Nanobody design against a sporulation protein from Evtepia gabavorous

Target sequence, possibly one domain of the protein: MKLILQSTLRSLGITEKYAGFSLAVTAISLCFERPSRLRSVTKEVYWETAELHGCNRSDVERNIRTVIHHAWKVNRPGLQALSEYPLLAPPSVSDFLQIMVSHLKKAMLPIQGTNAG

Starting nanobody (VHH): QVQLQESGGGLVQPGGSLRLSCAASGFTLFDSPNRWYRQAPGEEREFVAFILGLFEVTNYADSVKGRFTISRDNGKNTLYLQMNSLKPEDTAVYFCVASLSPGNKSWGQGTQVTVSS

A model of the two together, with the target as the first chain:
């Protein structure tokens, strides 16, 4: 259960050697727990991730964008397979977070008290 | 009423172990990042560790890596910090912290940990 997020990222070529790996893991987990965070990613995701990791907020978005572009270059089919719609370009960080959350929600059974809002 | 209550602090010899607990009421821990901070007298509070979400994403301050383990029991709505191989430098008041909303955190009262021979 708890390794599926990291395994999914590794399958895309996003590994621990990238600064964006741990940041992406945190950002995706924040959005998974409360999907409403996706309505304001700068405030709800990037700032919280930066605080949790002791780094600059602009570095969070930049480092995650870097690993998305890497995944696009080295495993575009894998990235496409996670998406419910055709990807014509590397997704934005916000879109990538949504893609990952949607994929993980489908791959896992909901816990009692699922957010329906 | 949101409340966090720490327990498990005390006096221990160098090399010893302690397990801190933080019971939460009025909200659910697993919806948000949960953190431990510590503060030695006359110093700024210092990040120790966080745990996040169903995937149990964790991170640790370099000074405690390999010695401290953060965990939680969602059924008991309780956050834990297992502290092994304690050093005098670990002497501090330890606080659990939960994020309630953007920019709104709840802090416990703290529990004193003293490591001395």
């Amino acid at each position: 259960m708890k390794l599926i997020l990291q395994s999914t990222l590794r399958s895309l070529g996003i590994t621990e050697k990238y600064a964006g790996f741990s940041l992406a893991v945190t950002a995706i987990s924040l959005c998974f727990e409360r999907p409403s965070r996706l309505r304001s990613v700068t405030k709800e995701v990037y700032w919280e991730t930066a605080e949790l990791h002791g780094c600059n907020r602009s570095d969070v978005e930049r480092n995650i964008r870097t690993v998305i572009h890497h995944a696009w270059k080295v495993n575009r089919p894998g990235l496409q397979a996670l998406s419910e719609y055709p990807l014509l370009a590397p997704p934005s960080v916000s879109d990538f977070l949504q893609i990952m959350v949607s994929h993980l929600k489908k791959a896992m059974l909901p816990i009692q008290g699922t957010n329906a809002g | 009423q949101v409340q966090l209550q720490e327990s498990g602090g005390g006096l221990v010899q160098p090399g010893g172990s302690l397990r801190l607990s933080c019971a939460a009421s009025g909200f659910t821990l697993f919806d948000s990042p949960n953190r431990w901070y510590r503060q030695a007298p006359g110093e700024e509070r210092e990040f120790v560790a966080f745990i996040l979400g169903l995937f149990e994403v964790t991170n640790y301050a370099d000074s405690v890596k390999g010695r401290f383990t953060i965990s939680r029991d969602n059924g008991k709505n309780t956050l834990y910090l297992q502290m092994n191989s304690l050093k005098p430098e670990d002497t501090a008041v330890y606080f659990c912290v939960a994020s309630l909303s953007p920019g709104n955190k709840s802090w416990g009262q703290g529990t004193q940990v003293t490591v001395s021979s």

The site is mostly helical. It includes a nonpolar group of target residues (I4, L5, F32, L104, M108), a stretch from V25 to L30, and a charged region running from E33 through R34, R37, K43, E44 and E48 to E51. The nanobody's CDR2 covers the first two, while CDR1 and CDR3 mainly face the third. Numbering is sequential along each chain and follows no antibody scheme.

All structures and effects on binding here are inferred by computation, and none is measured. Edits always refer to the nanobody. Each mutant is built on and compared with the working design, the best so far, which is initially the starting sequence.

The first mutant has R to Y at position 35 and L to M at position 52. R35 forms salt bridges with target E48 and E51, and the nanobody's L52 packs against target T26, S29 and L30. The pair is predicted to weaken binding greatly. No reliable pose emerges. Tyrosine cannot replace the positive charge, and methionine may fit less snugly, but their effects cannot be separated.

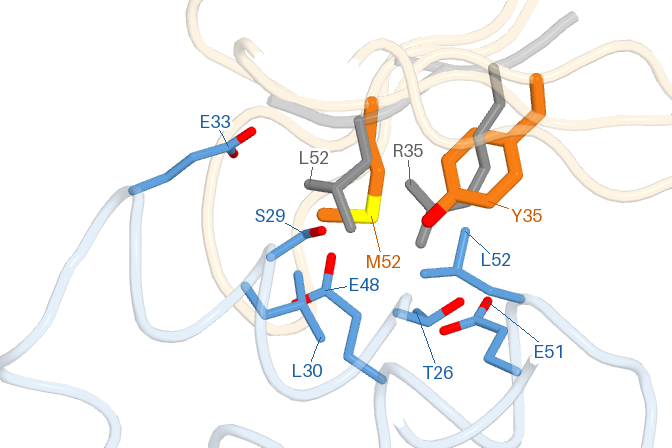
R to Y at position 35 and L to M at position 52 near target T26, S29, L30, E48 and E51, with old side chains gray, new ones orange and target residues blue. The close-ups each come from a single predicted structure, whose polar contacts are dashed; the text goes by what most predictions agree on, which may be fewer bonds.

Next come S to N at position 101 and G to D at position 103, two CDR3 residues without steady target contacts. The result is computed to be about neutral, and neither edit is kept. N101 grazes target R34 and D103 forms a salt bridge with target K43. An exposed charge pair may gain little over contact with water.

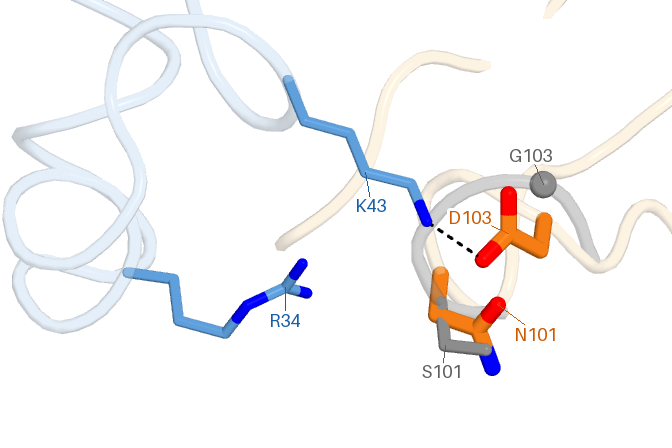
S to N at position 101 and G to D at position 103, with target R34 and K43.

D to G at position 31 removes a CDR1 side chain that brushes target E33, R34 and R37. This is computed to be unfavorable. Glycine no longer reaches R34; elsewhere, F55 gains target S29 and F50 loses target H53. The acid may complement the nearby arginines, or glycine may loosen the loop.

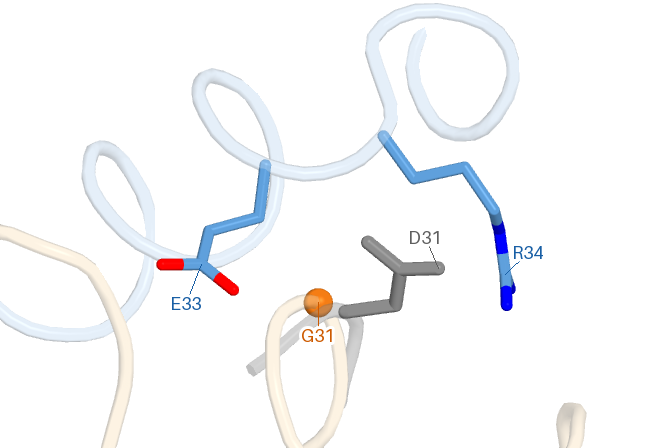
D to G at position 31, with target E33 and R34.

L to V at position 54 is paired with S to N at position 101. L54 packs against target F32 and M108 and makes a backbone hydrogen bond to target E33, while S101 has no steady partner. The mutant is predicted to strengthen binding and becomes the working design. V54 keeps the same contacts and N101 gains none, so the contacts do not explain the improvement.

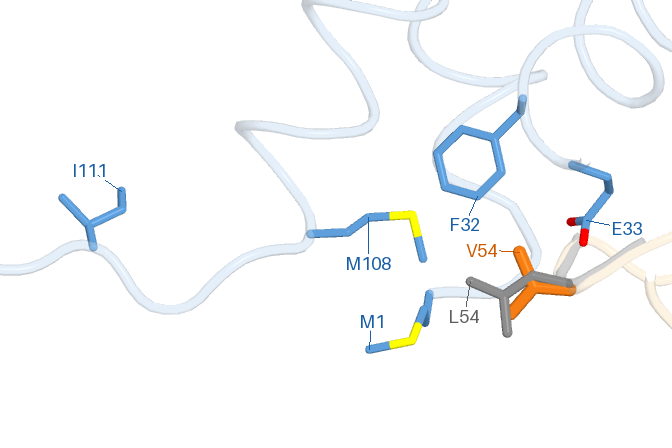
L to V at position 54, with target F32, E33 and M108.

Three edits follow together: P to D at position 33, F to Y at position 50 and L to Y at position 52. On the target, P33 touches L30, E48 and L52, F50 touches L52, and the nanobody's L52 touches T26, S29 and L30. The combination is computed to be highly unfavorable. Its placement is uncertain, but aspartate could repel target E48, and tyrosine could crowd position 52.

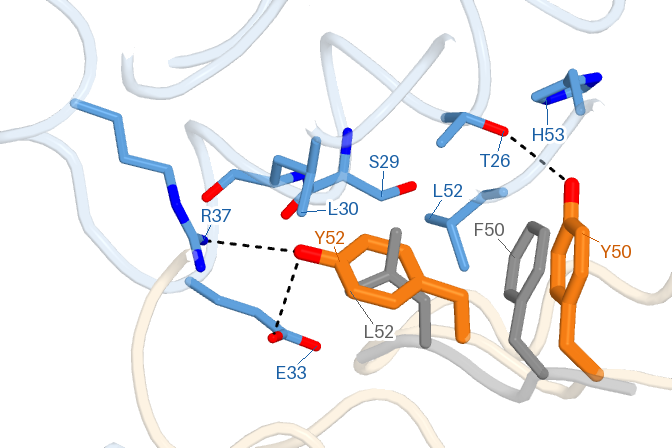
F to Y at position 50 and L to Y at position 52, near target T26, S29, L30, L52 and H53.

L to A at position 52 and F to P at position 55 alter two CDR2 residues. The leucine lies on target T26, S29 and L30, and F55 on target I4, L5, S29, F32, L104 and M108. Binding is predicted to weaken sharply, with no dependable pose. Both edits remove nonpolar surface, and proline may also distort the loop.

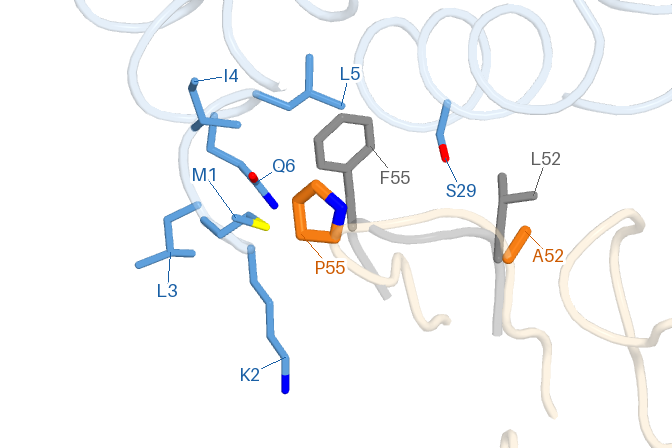
L to A at position 52 and F to P at position 55, laid onto the earlier pose near target I4, L5 and S29.

Another mutant combines D to W at position 31, E to A at position 56 and V to L at position 57. In the working design, D31 and E56 form salt bridges with target R34 and K2 respectively, and V57 rests on target V25. This set is computed to be very unfavorable. The complex cannot be modelled with confidence; losing two acids that face basic residues is one plausible cause.

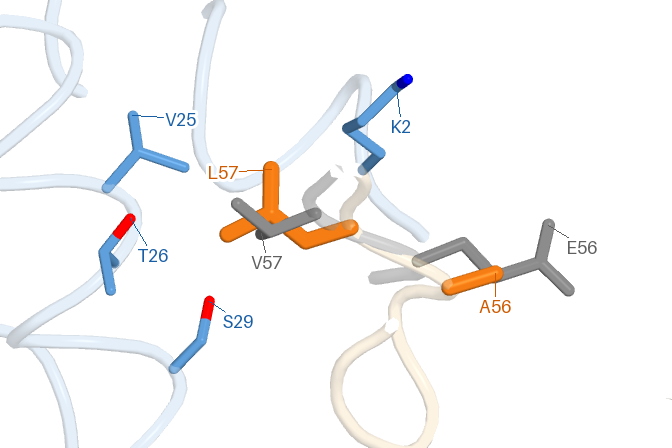
E to A at position 56 and V to L at position 57, with target K2, V25, T26 and S29.

F to Y at position 55 accompanies V to L at position 57. F55 sits in the target's nonpolar group and V57 against target V25. These edits are predicted to weaken binding severely, leaving the pose unresolved. A hydroxyl may be costly to bury among nonpolar side chains, and leucine may be too long beside V25.

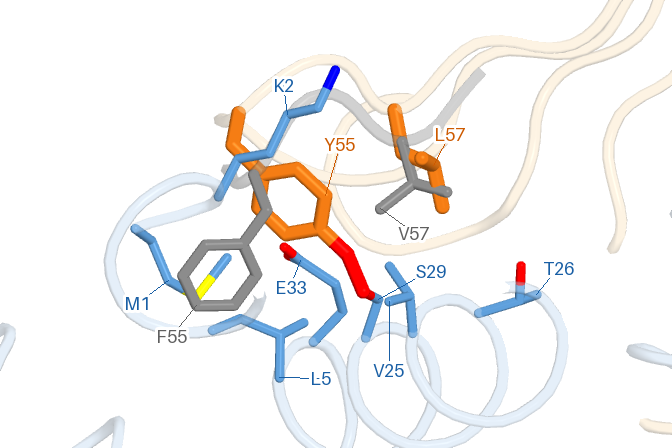
F to Y at position 55 and V to L at position 57, near target L5, V25 and S29.

L to R at position 52 and V to A at position 57 replace the residues covering target V25, T26, S29 and L30. The outcome is computed to be strongly unfavorable. No trustworthy pose results. Arginine would put a charge against an uncharged stretch, while alanine may fall short of V25.

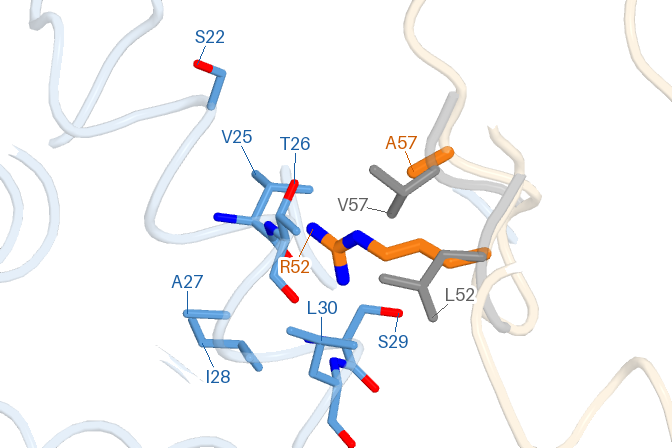
L to R at position 52 and V to A at position 57, laid onto the earlier pose near target V25, T26, S29 and L30.

F to Y at position 55 returns with S to Y at position 99. F55 contacts the nonpolar group, whereas S99 only skims target E48. A large weakening of binding is predicted, without a credible pose. Both mutants containing Y55 behave this way, which casts suspicion on its hydroxyl, although neither isolates it.

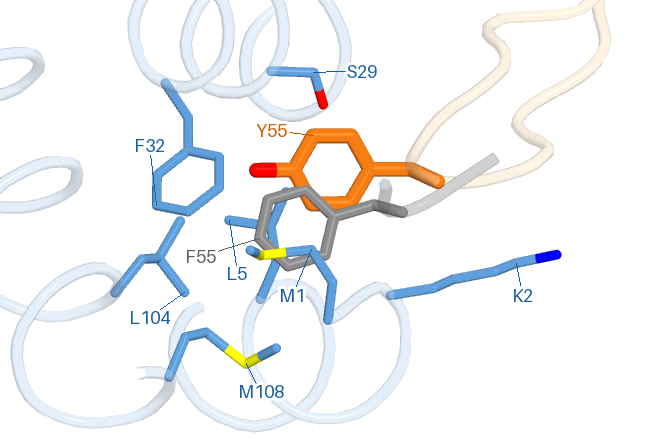
F to Y at position 55, with target L5, S29, F32, L104 and M108.

P to V at position 33 is combined with G to D at position 103. P33 packs against target L30, E48 and L52, and G103 has no steady contact. The pair is computed to be favorable and joins the working design. V33 retains only target L52, and D103 pairs with target K43. The backbone of L100 now hydrogen-bonds to target R37, and P102 packs against target E48, suggesting that CDR3 settles better. D103 brought no clear gain earlier, which hints at a role for valine, though the other residues differ.

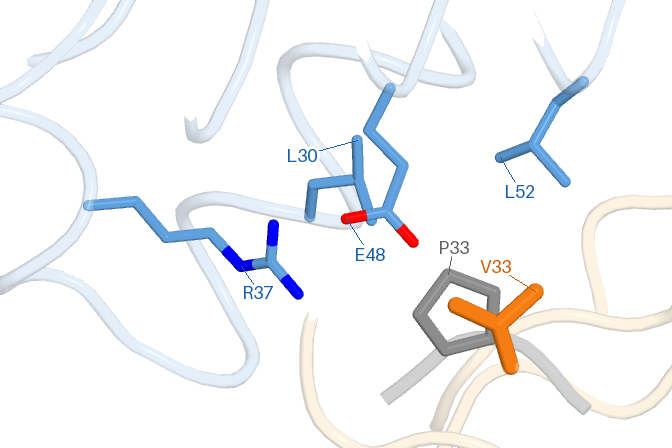
P to V at position 33, with target L30, R37, E48 and L52.

F to T at position 50 and L to E at position 52 change the residues that pack against target L52 and target T26, S29 and L30, respectively. This mutant is predicted to weaken binding drastically. With no convincing pose, the cause is uncertain, but threonine offers less packing surface and glutamate could be buried without a countercharge.

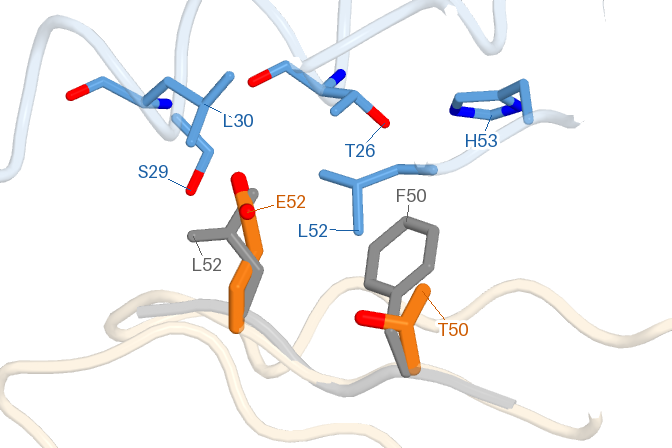
F to T at position 50 and L to E at position 52, laid onto the earlier pose near target T26, S29, L30 and L52.

L to N at position 52 comes with P to A at position 102 and D to E at position 103. The leucine covers target T26, S29 and L30, P102 touches target E48, and D103 pairs with target K43. Together the edits are computed to be highly unfavorable, and no firm pose is found. Asparagine is close to leucine in size but polar, so it may pack poorly here; the CDR3 edits could also contribute.

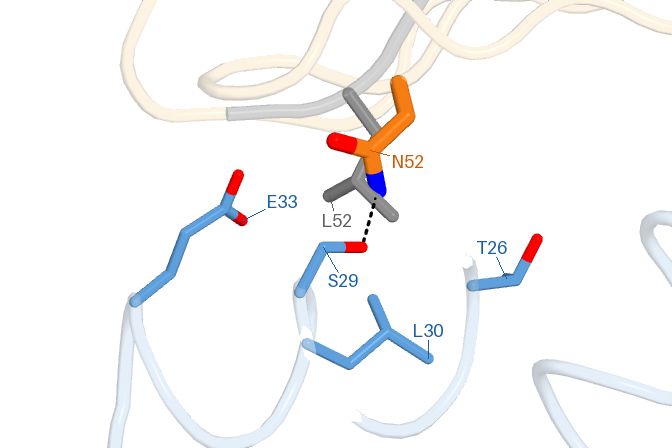
L to N at position 52, with target T26, S29, L30 and E33.

V to Y at position 33 is tried with N to D at position 101. V33 touches target L52, and N101 lightly contacts target R34, R37, E44 and E48. Binding is predicted to weaken. Y33 packs against target L30, E48 and L52 and hydrogen-bonds to E48, while D101 has no steady partner. However, R35 loses its salt bridge with target E48, and L100 its bond to target R37. The ring may win its contacts at its neighbors' expense.

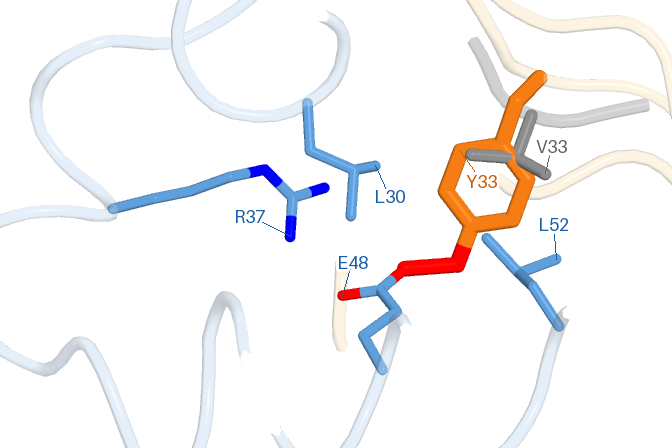
V to Y at position 33, with target L30, R37, E48 and L52.

V to M at position 33, on its own, lengthens the side chain against target L52. The edit is computed to be unfavorable. Methionine keeps that contact, but L100 loses target R37 and D103 loses target K43. As with tyrosine, extra bulk here seems to unsettle CDR3.

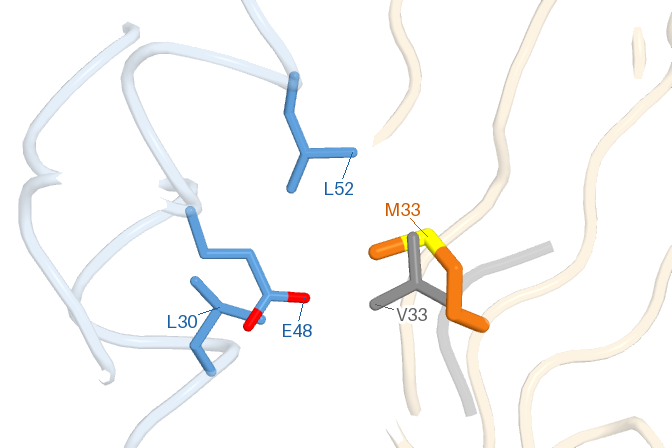
V to M at position 33, with target L30, E48 and L52.

The next mutant has R to F at position 35 and P to E at position 102. R35 pairs with target E48 and packs against target L52, and P102 also touches E48. The prediction is that binding weakens. F35 keeps the packing but not the salt bridge, E102 lies near target E44, and the links from L100 to target R37 and D103 to target K43 disappear. Both edits make the nanobody more negative opposite an acidic helix, which is probably costly.

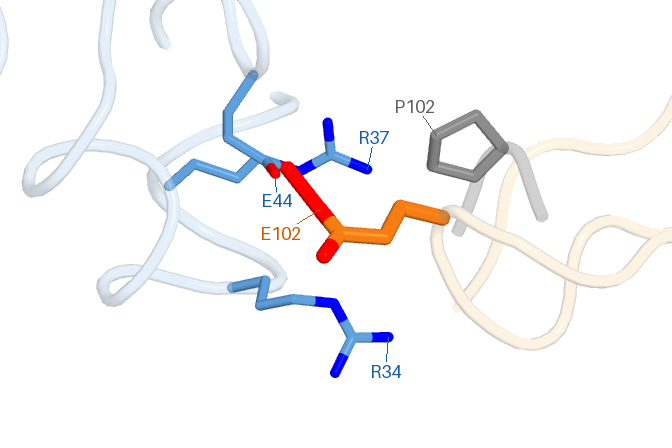
P to E at position 102 near target R34, R37 and E44, with the old binder laid onto the new pose.

F to N at position 55 is paired with L to I at position 100. F55 occupies the nonpolar group, and L100 bonds through its backbone to target R37. This is computed to be very unfavorable. N55 has no steady contact, while I100 keeps the bond and adds target E44. The pose shifts, creating a few contacts but pulling V54 off target F32 and the nanobody's L52 off target S29. Losing the ring as an anchor is the likelier cause.

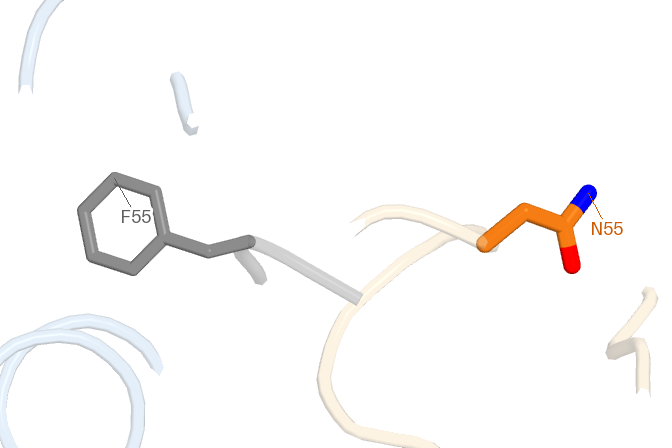
F to N at position 55, with the old binder laid onto the new pose and no target residue close enough to draw.

F to L at position 30 changes a CDR1 residue with no steady target contact. It is predicted to strengthen binding and is carried forward. The leucine only grazes target E33, too little to explain the gain; an effect on loop shape is possible.

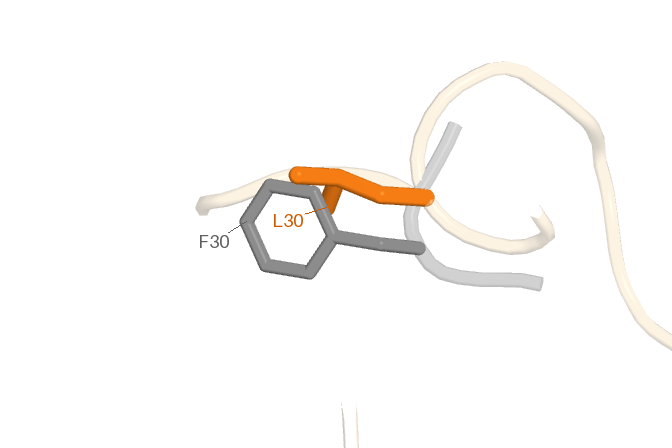
F to L at position 30, with no target residue close enough to draw.

A CDR3 mutant brings L to W at position 100, P to V at position 102 and N to V at position 104. At this stage L100 makes backbone hydrogen bonds to target R34 and R37, P102 touches target E44, and N104 has no steady partner. The trio is computed to be favorable and is kept. W100 preserves both bonds, V102 packs against target K43, W47 and E48, and V104 stays free of steady contact. Broader packing at position 102 may help, though no edit is isolated.

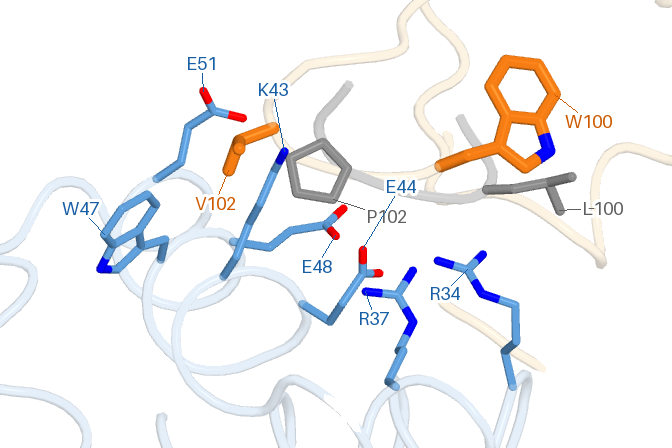
L to W at position 100 and P to V at position 102, with target R34, R37, K43, W47 and E48.

This working design is the best overall, with a confidently modelled interface and binding predicted to be far stronger than at the start. It carries L30, V33, V54, W100, N101, V102, D103 and V104.

Final sequence: QVQLQESGGGLVQPGGSLRLSCAASGFTLLDSVNRWYRQAPGEEREFVAFILGVFEVTNYADSVKGRFTISRDNGKNTLYLQMNSLKPEDTAVYFCVASWNVDVKSWGQGTQVTVSS

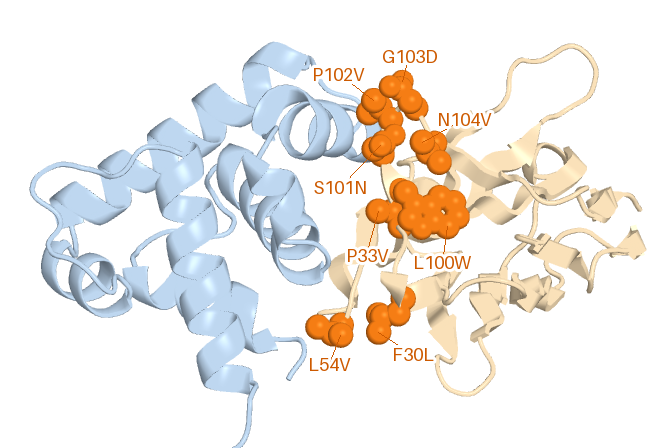
The final complex, with the target pale blue, the nanobody pale orange and side chains that differ from the start as orange spheres.

Against this target, the predictions favor a nonpolar CDR2 core: F55 among target I4, L5, F32, L104 and M108, leucine at 52 on target T26, S29 and L30, and F50, V54 and V57 on target L52, F32 and V25 respectively. Every mutant altering position 50, 52, 55 or 57 is computed to be much less favorable, although each carries more than one edit.

Around that core, the predictions favor complementary charges, with R35 and K105 facing the target's E48 and E51 region, E56 facing target K2, and D103 facing target K43. They also favor aspartate over glycine at 31, a compact valine at 33, and a CDR3 that offers the backbone at 100 to target R34 and R37 and a nonpolar side chain at 102 to target W47. The changes to avoid are polar or resized side chains at 52 and 55, extra bulk at 33, and lost positive or added negative charge opposite target E44, E48 and E51.